The target is acetylglutamate kinase from Flavobacteriales, possibly a single domain of it.

Target sequence: MKSELTIIKIGGKIISDSELLEKYLKKINQTNGNVIIVHGGGNIANDYFKKNNIPVKMINGRRITDKIAIEKLVMLYSGKINKNIISKLNKSEKKYIGLSGVDSKVILSKKREIKEVDYGFVGDITSINGIFLKLLIDNNIYPVICPITADKNGLLLNTNADTIATKVAIEMSKYYNLRLLYCFDKSGVLENNKVIKRINYHDYLNLLKNKTIKDGMIPKIENAFDSIKNGVKKVYIGDINIFENPNNSTEICLS

Starting nanobody, numbered sequentially rather than by an antibody scheme: QVQLVESGGGLVQAGGSLRLSCAASRRIDDFKIMAWFRQAPGKEREFVAKIRRIFDYTTYGDSVKGRFTISRDKGKNTVYLQMDSLKPEDTAVYYCAAALEAHDSDAPGWFDYWGQGTQVTVSS

This is the structural model for those sequences.
Amino acid sequence: MKSELTIIKIGGKIISDSELLEKYLKKINQTNGNVIIVHGGGNIANDYFKKNNIPVKMINGRRITDKIAIEKLVMLYSGKINKNIISKLNKSEKKYIGLSGVDSKVILSKKREIKEVDYGFVGDITSINGIFLKLLIDNNIYPVICPITADKNGLLLNTNADTIATKVAIEMSKYYNLRLLYCFDKSGVLENNKVIKRINYHDYLNLLKNKTIKDGMIPKIENAFDSIKNGVKKVYIGDINIFENPNNSTEICLS
Amino acid sequence: QVQLVESGGGLVQAGGSLRLSCAASRRIDDFKIMAWFRQAPGKEREFVAKIRRIFDYTTYGDSVKGRFTISRDKGKNTVYLQMDSLKPEDTAVYYCAAALEAHDSDAPGWFDYWGQGTQVTVSS
């Protein structure tokens, strides 16, 4: 009864490779149905900061987003990267709109406040305006969301793109049959250079114990489980081949 | 504005048991990981145990494995540390900690919120 909606999270390595990005966007344009695109950009941001001698501060393995950094990230994420994606998508009849969370307050966040460490202008999502996104999609206007959000007072915040994709998918599952695709540079979650086709509860625990899953893959897979538990129908992790045959990628499932 | 409040500390004889509680001022389901750390005088904070929201999966420090059990109760917004077979080496201030994002680190810097701590003293 509900229409389908596919949410596609495009990783920073894809965005950094102009030819690969163009292939992804062509596949998205060829896909029938409703879409939301969420993109990262950390690879481009790191390269920009390095090239322009802007120091990157790390505390306990976490990046600090100070006032200079957030100003540059807003320019890079919501301007350069987001509009480049829109420009490439406009080769089709589909209509796209570039958004940040601050646009129409579509994604509200709260600045992460930690007593011992100030990570700067980093946001934790508090709400998603699903009705606004539904209005756009029902008029065949497909959002492209960058990883900038804001608090209720308009304070601009850097916010994790995988978390944005997950929480938007959960919110939009109220209105659509949701499929969530985490797209990156590998064919899926790998064990011994082979794609793991399915990861359920027990698989995940074993992969944690044997350290096959680590670092950034941990929050990605845990976000995927959260999304399925909260109404998202299907979640896949993989490369460009996910669009032709998702069975060649990694499916996250409860059982 | 997150508050974590530990309780249940005290003096106990070696071989005994003690149960620590950590009450949270907001829903514990908002945190991806909750954990216990401890700090003995003159030493750095040491990881004791953590519980992931996902499937209540638990992990323990080598020095407490098999003797301590972490658990949580969503209804009471509380995380527990059951400490059995206590040794004088377990004497420390015990801290409750929470993280908003999932990670695989046992280092204190990966935890966002901290309690004030509760003293546990194990006598011989």

Every structure and binding outcome here is a prediction, and none has been measured.

The first candidate combines p.Arg52Ser and p.Ile54Glu in CDR2 with p.Asp104Glu in CDR3. Predicted affinity falls sharply from that of the parent, here the starting nanobody. In the parent, Arg52 forms a salt bridge with target Glu222 and rests on Leu208, Ile54 also lies against Glu222, and Asp104 sits by target Asp215 and Ile218. The candidate cannot be placed reliably. Removing a positive charge and adding a negative one beside Glu222 is a plausible cause, though no substitution is tested alone.

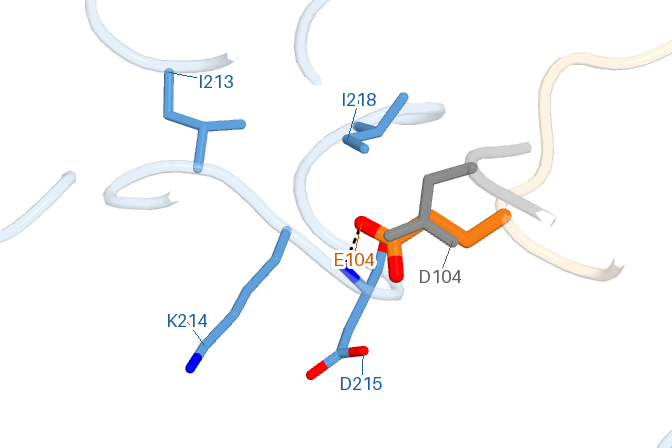
p.Asp104Glu with target Lys214, Asp215 and Ile218; close-ups show the old side chain in gray, the new one in orange and target residues in blue. Only one of the repeated predictions is pictured each time, with dashes for its possible hydrogen bonds; some don't hold up in repeat predictions, and the text doesn't count them.

With p.Arg52Tyr in CDR2 and p.Tyr113Leu in CDR3, predicted affinity falls. The binding mode is again uncertain. Binder Tyr113 only grazes target Glu113 in the parent, so suspicion rests on position 52, where tyrosine cannot replace arginine's salt bridge to target Glu222.

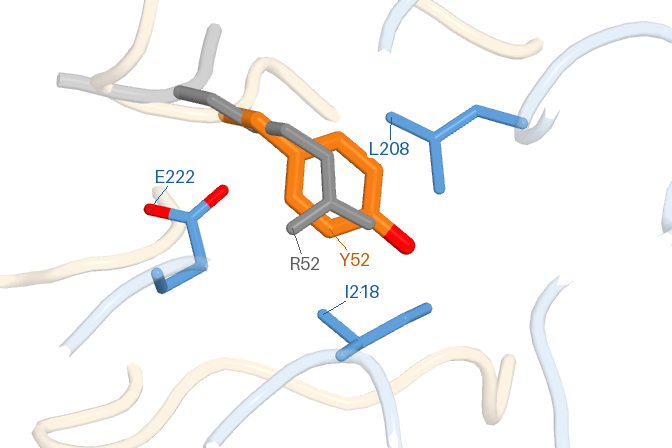
p.Arg52Tyr with target Leu208, Ile218 and Glu222.

The single CDR2 substitution p.Phe55Leu raises predicted affinity, and this candidate becomes the parent. Phe55 lies against target Tyr201 and Phe225, whereas leucine meets Tyr201, His202 and Leu205. Its neighbor Ile54 also gains contact with target Tyr201, Tyr204 and Leu205. The smaller side chain seems to let both residues settle onto this largely hydrophobic helical surface.

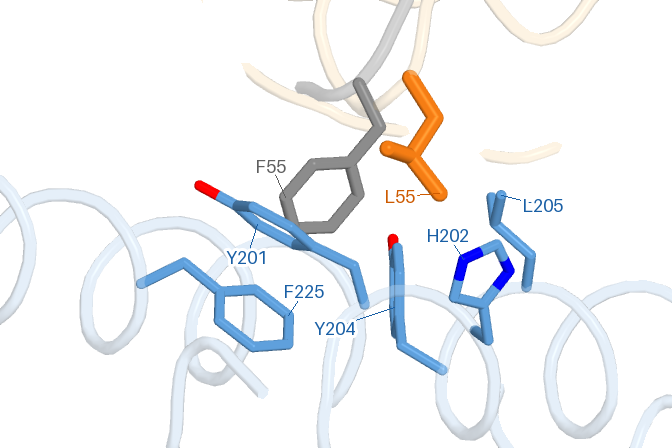
p.Phe55Leu with target Tyr201, His202, Tyr204, Leu205 and Phe225.

Next comes p.His103Ile in CDR3, and predicted affinity falls. Either side chain merely brushes target Ile218, so the added hydrophobicity buys no packing. Elsewhere, binder Leu100 reaches target Asp124, while binder Asp112 meets Arg112 and comes close to the like-charged Asp124. That repulsion may contribute, but the contacts offer no clear explanation.

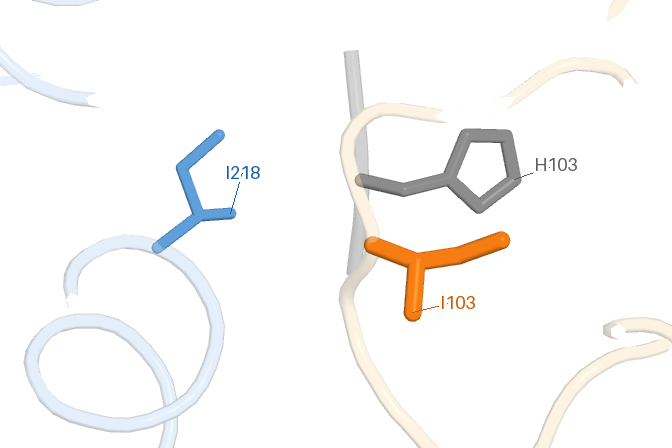
p.His103Ile with target Ile218.

A candidate carrying p.Glu101His, p.Gly109Phe and p.Tyr113Phe, all in CDR3, shows a steep fall in predicted affinity. In the parent, Glu101 pairs with target Arg62, the Gly109 backbone hydrogen-bonds to target Asn60, and Tyr113 is peripheral. No dependable complex emerges for the candidate. The lost charge could be responsible, as could a bulky ring where the backbone approaches the target.

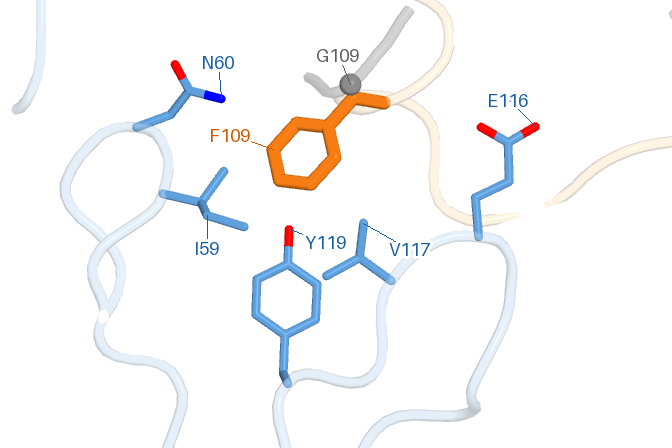
p.Gly109Phe with target Ile59, Asn60, Glu116, Val117 and Tyr119.

When p.Ile54Leu and p.Leu55Val are made together in CDR2, predicted affinity rises, and both pass into the new parent. Leu54 keeps isoleucine's contacts with target Tyr201, Tyr204, Glu222 and Phe225 but leaves Leu205. Val55 holds Tyr201 and Leu205 and trades His202 for Tyr204. The nanobody shifts, bringing its Tyr57 against target Leu208 and Lys209, with a hydrogen bond to the Leu208 backbone. Binder Arg52 leaves Leu208, and the salt bridges from binder Arg53 to target Asp226 and binder Asp112 to target Arg62 are lost. A better seat for CDR2 appears to outweigh these losses, although neither substitution can take the credit alone.

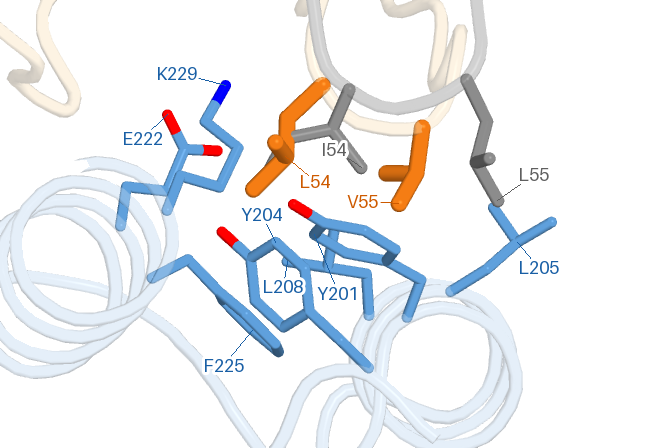
p.Ile54Leu and p.Leu55Val with target Tyr201, Tyr204, Leu205, Leu208, Glu222 and Phe225.

After p.Trp110Gln in CDR3, predicted affinity falls. Glutamine still touches target Arg62, as tryptophan does, but the preceding stretch comes loose: binder Ala107 leaves target Gly61, Pro108 leaves Asn60, and Gly109 loses its backbone hydrogen bond to Asn60. Gains elsewhere, including the salt bridge from binder Asp112 to Arg62, do not compensate. An aromatic ring, well suited to lying against arginine, may hold the two loops together.

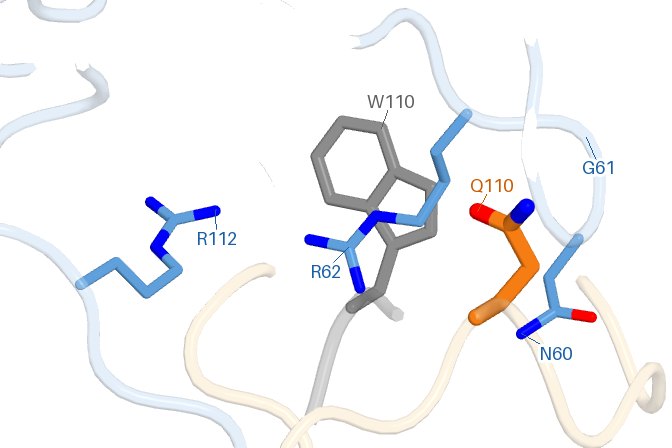
p.Trp110Gln with target Asn60, Gly61, Arg62 and Arg112.

Pairing p.Ala107Ser with p.Trp110Ala in CDR3 also makes predicted affinity fall. Ser107 gives up alanine's contact with target Gly61 and hardly reaches Asn60, while Ala110 lies on Asn60 instead of Arg62. The nanobody moves, and its Ser105 gains a hydrogen bond to Asn60, but Pro108 loses that residue and Gly109 loses its bonds to Asn60 and Arg62. This fits a need for a ring at 110, though the serine may share the blame.

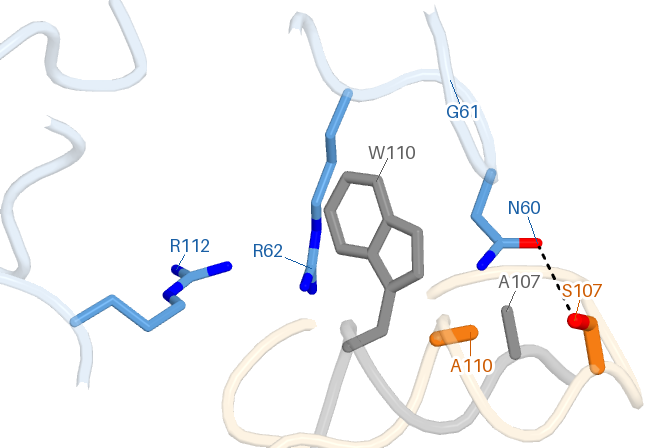
p.Trp110Ala and p.Ala107Ser with target Asn60, Gly61, Arg62 and Arg112.

For p.Val55Ala in CDR2 with p.His103Tyr in CDR3, predicted affinity falls a long way, and the position on the target is unresolved. The parent's Val55 nestles against target Tyr201, Tyr204 and Leu205, and alanine may be too short to fill that space. His103 only skims target Ile218 and Pro219, but replacing it is already unfavorable in an earlier candidate, so either substitution could matter.

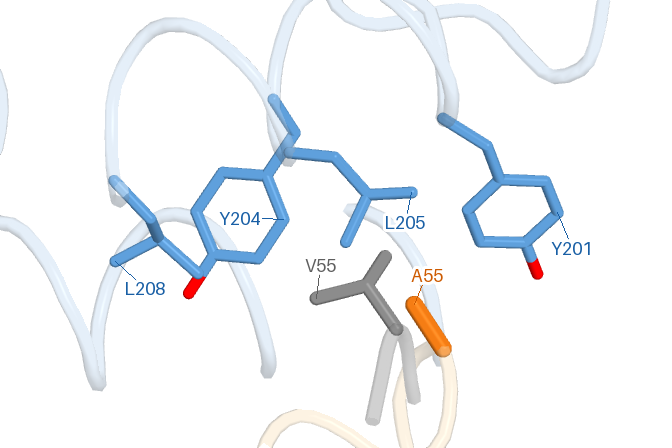
p.Val55Ala with target Tyr201, Tyr204, Leu205 and Leu208.

The substitutions p.Leu54Trp in CDR2 and p.Ala107Gly in CDR3 together lower predicted affinity. Tryptophan keeps target Tyr201, Glu222 and Phe225, reaches Lys229 and hydrogen-bonds to Asp226, but it loses Tyr204. As the nanobody shifts, its Val55 leaves Tyr201. Gly107 lacks the methyl group that meets target Gly61, and binder Gly109 loses its backbone bond to Asn60. The large ring's extra reach may come at the cost of fit, or the glycine may loosen CDR3.

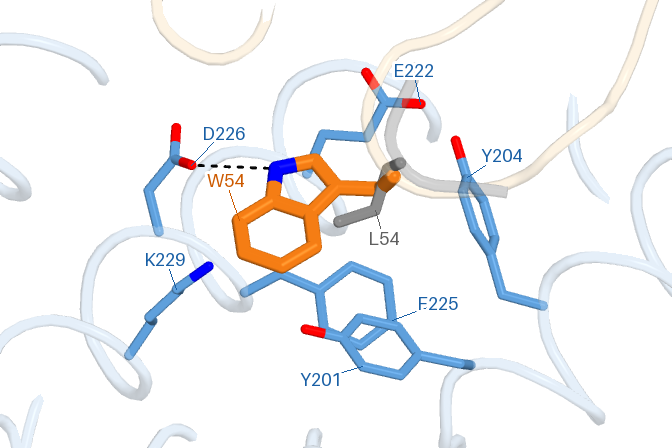
p.Leu54Trp with target Tyr201, Tyr204, Glu222, Phe225, Asp226 and Lys229.

With p.Trp110Tyr in CDR3, predicted affinity is essentially unchanged, and the parent is kept. Tyrosine takes over tryptophan's place against target Arg62, and the neighboring contacts with Asn60 and Gly61 survive. Binder Asp104 moves its hydrogen bond from the backbone of target Asp215 to that of Gly216 and touches Pro219. A single aromatic ring seems sufficient at 110.

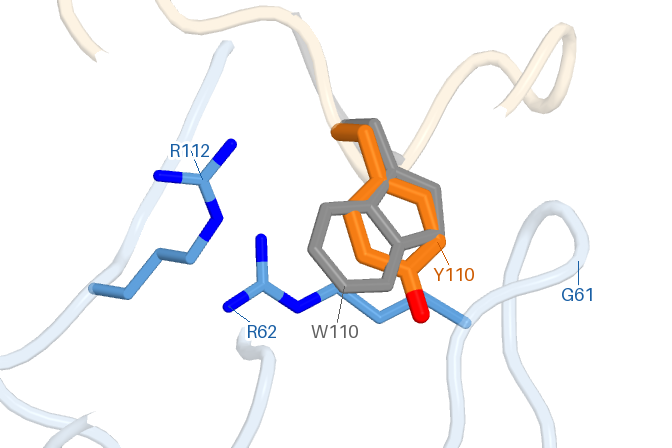
p.Trp110Tyr with target Gly61, Arg62 and Arg112.

Introducing p.Gly109Ser and p.Phe111Met into CDR3 brings a large fall in predicted affinity. Gly109 bonds through its backbone to target Asn60, Arg62 and Arg112. Serine hydrogen-bonds to Asn60, Arg62 and Tyr119, but the backbone-to-backbone link with Asn60 and the bond to Arg112 disappear. Position 111 makes only glancing contact either way. The nanobody shifts, Ala107 and Pro108 lift off the target loop, and Tyr57 loses its bond to target Leu208. Glycine may permit a close approach that a side chain obstructs, although the methionine could also disturb CDR3.

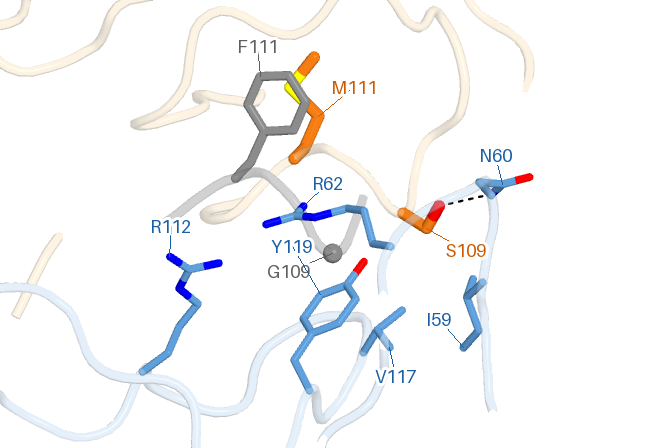
p.Gly109Ser and p.Phe111Met with target Asn60, Arg62, Arg112 and Tyr119.

Another candidate combines p.Lys32Met in CDR1, p.Leu54Ile in CDR2 and p.Trp110Phe in CDR3. Predicted affinity rises, making it the parent. Lys32 forms a salt bridge with target Asp226, whereas methionine lies against Glu222. Binder Arg53 now pairs with Asp226, and Arg52 adds packing against Glu222. Ile54 touches the same residues as leucine, and Phe110 stays on target Arg62. Binder Tyr57 loses target Leu205, and Ala102 loses Glu222. Handing Asp226 from lysine to arginine may help, but the individual contributions are unresolved.

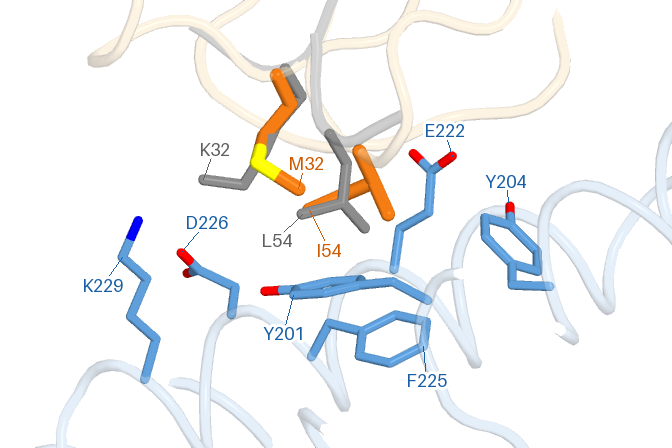
p.Leu54Ile and p.Lys32Met with target Tyr201, Tyr204, Glu222, Phe225 and Asp226.

On making p.Asp104Leu and p.Asp112Met in CDR3, predicted affinity falls heavily. Each aspartate sits near a like charge, target Asp215 and Asp124 respectively, yet each also makes a polar bond: Asp104 to the backbone of target Gly216, and Asp112 to target Arg112. Leucine rests on Asp215, Ile218 and Pro219, and methionine on Arg112 and Asp124, without either bond. Binder Glu101 also loses its salt bridge to target Lys167, and framework Trp114 leaves Lys115. These interactions seem to be worth more than the repulsion removed.

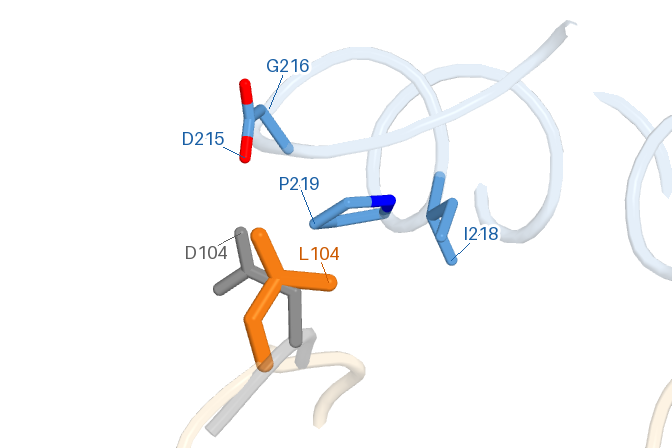
p.Asp104Leu with target Asp215, Gly216, Ile218 and Pro219.

The best design differs from the start by p.Lys32Met, p.Phe55Val and p.Trp110Phe. Its predicted affinity is far higher, and its interface is modelled with confidence.

Final sequence: QVQLVESGGGLVQAGGSLRLSCAASRRIDDFMIMAWFRQAPGKEREFVAKIRRIVDYTTYGDSVKGRFTISRDKGKNTVYLQMDSLKPEDTAVYYCAAALEAHDSDAPGFFDYWGQGTQVTVSS

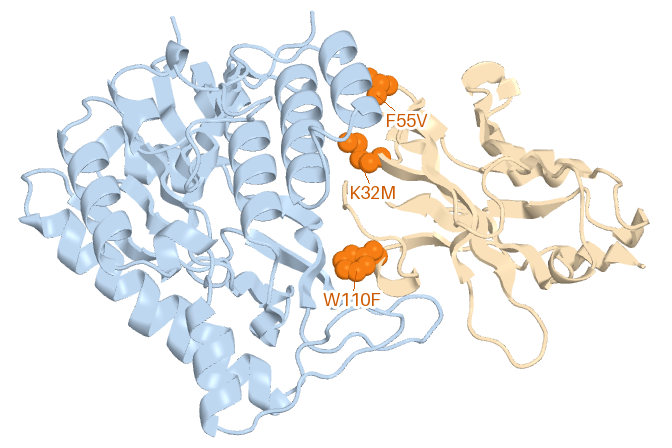
The final complex, with the target in pale blue, the binder in pale orange and side chains that differ from the start as orange spheres.

Against the target helices bearing Tyr201, Tyr204, Leu205 and Phe225, the predictions favor medium-sized aliphatic side chains in CDR2: isoleucine or leucine at 54 and valine at 55, with Tyr57 on target Leu208 and Lys209. Beside this patch, target Glu222 and Asp226 suit positive partners, supplied by binder Arg52 and Arg53, with methionine accommodated at 32.

At the target loop from Asn60 to Arg62, they favor binder Ala107, Pro108, Gly109 and an aromatic ring at 110. They also favor keeping binder His103, along with Glu101, Asp104 and Asp112, which engage target Lys167, the Gly216 backbone and Arg112 respectively.

The predictions argue against phenylalanine at 55 and glutamine at 110. On the weaker evidence of combined substitutions, they also discourage replacing Arg52 or Gly109, glutamate or tryptophan at 54, alanine at 55 or 110, and swapping the CDR3 aspartates for hydrophobic residues.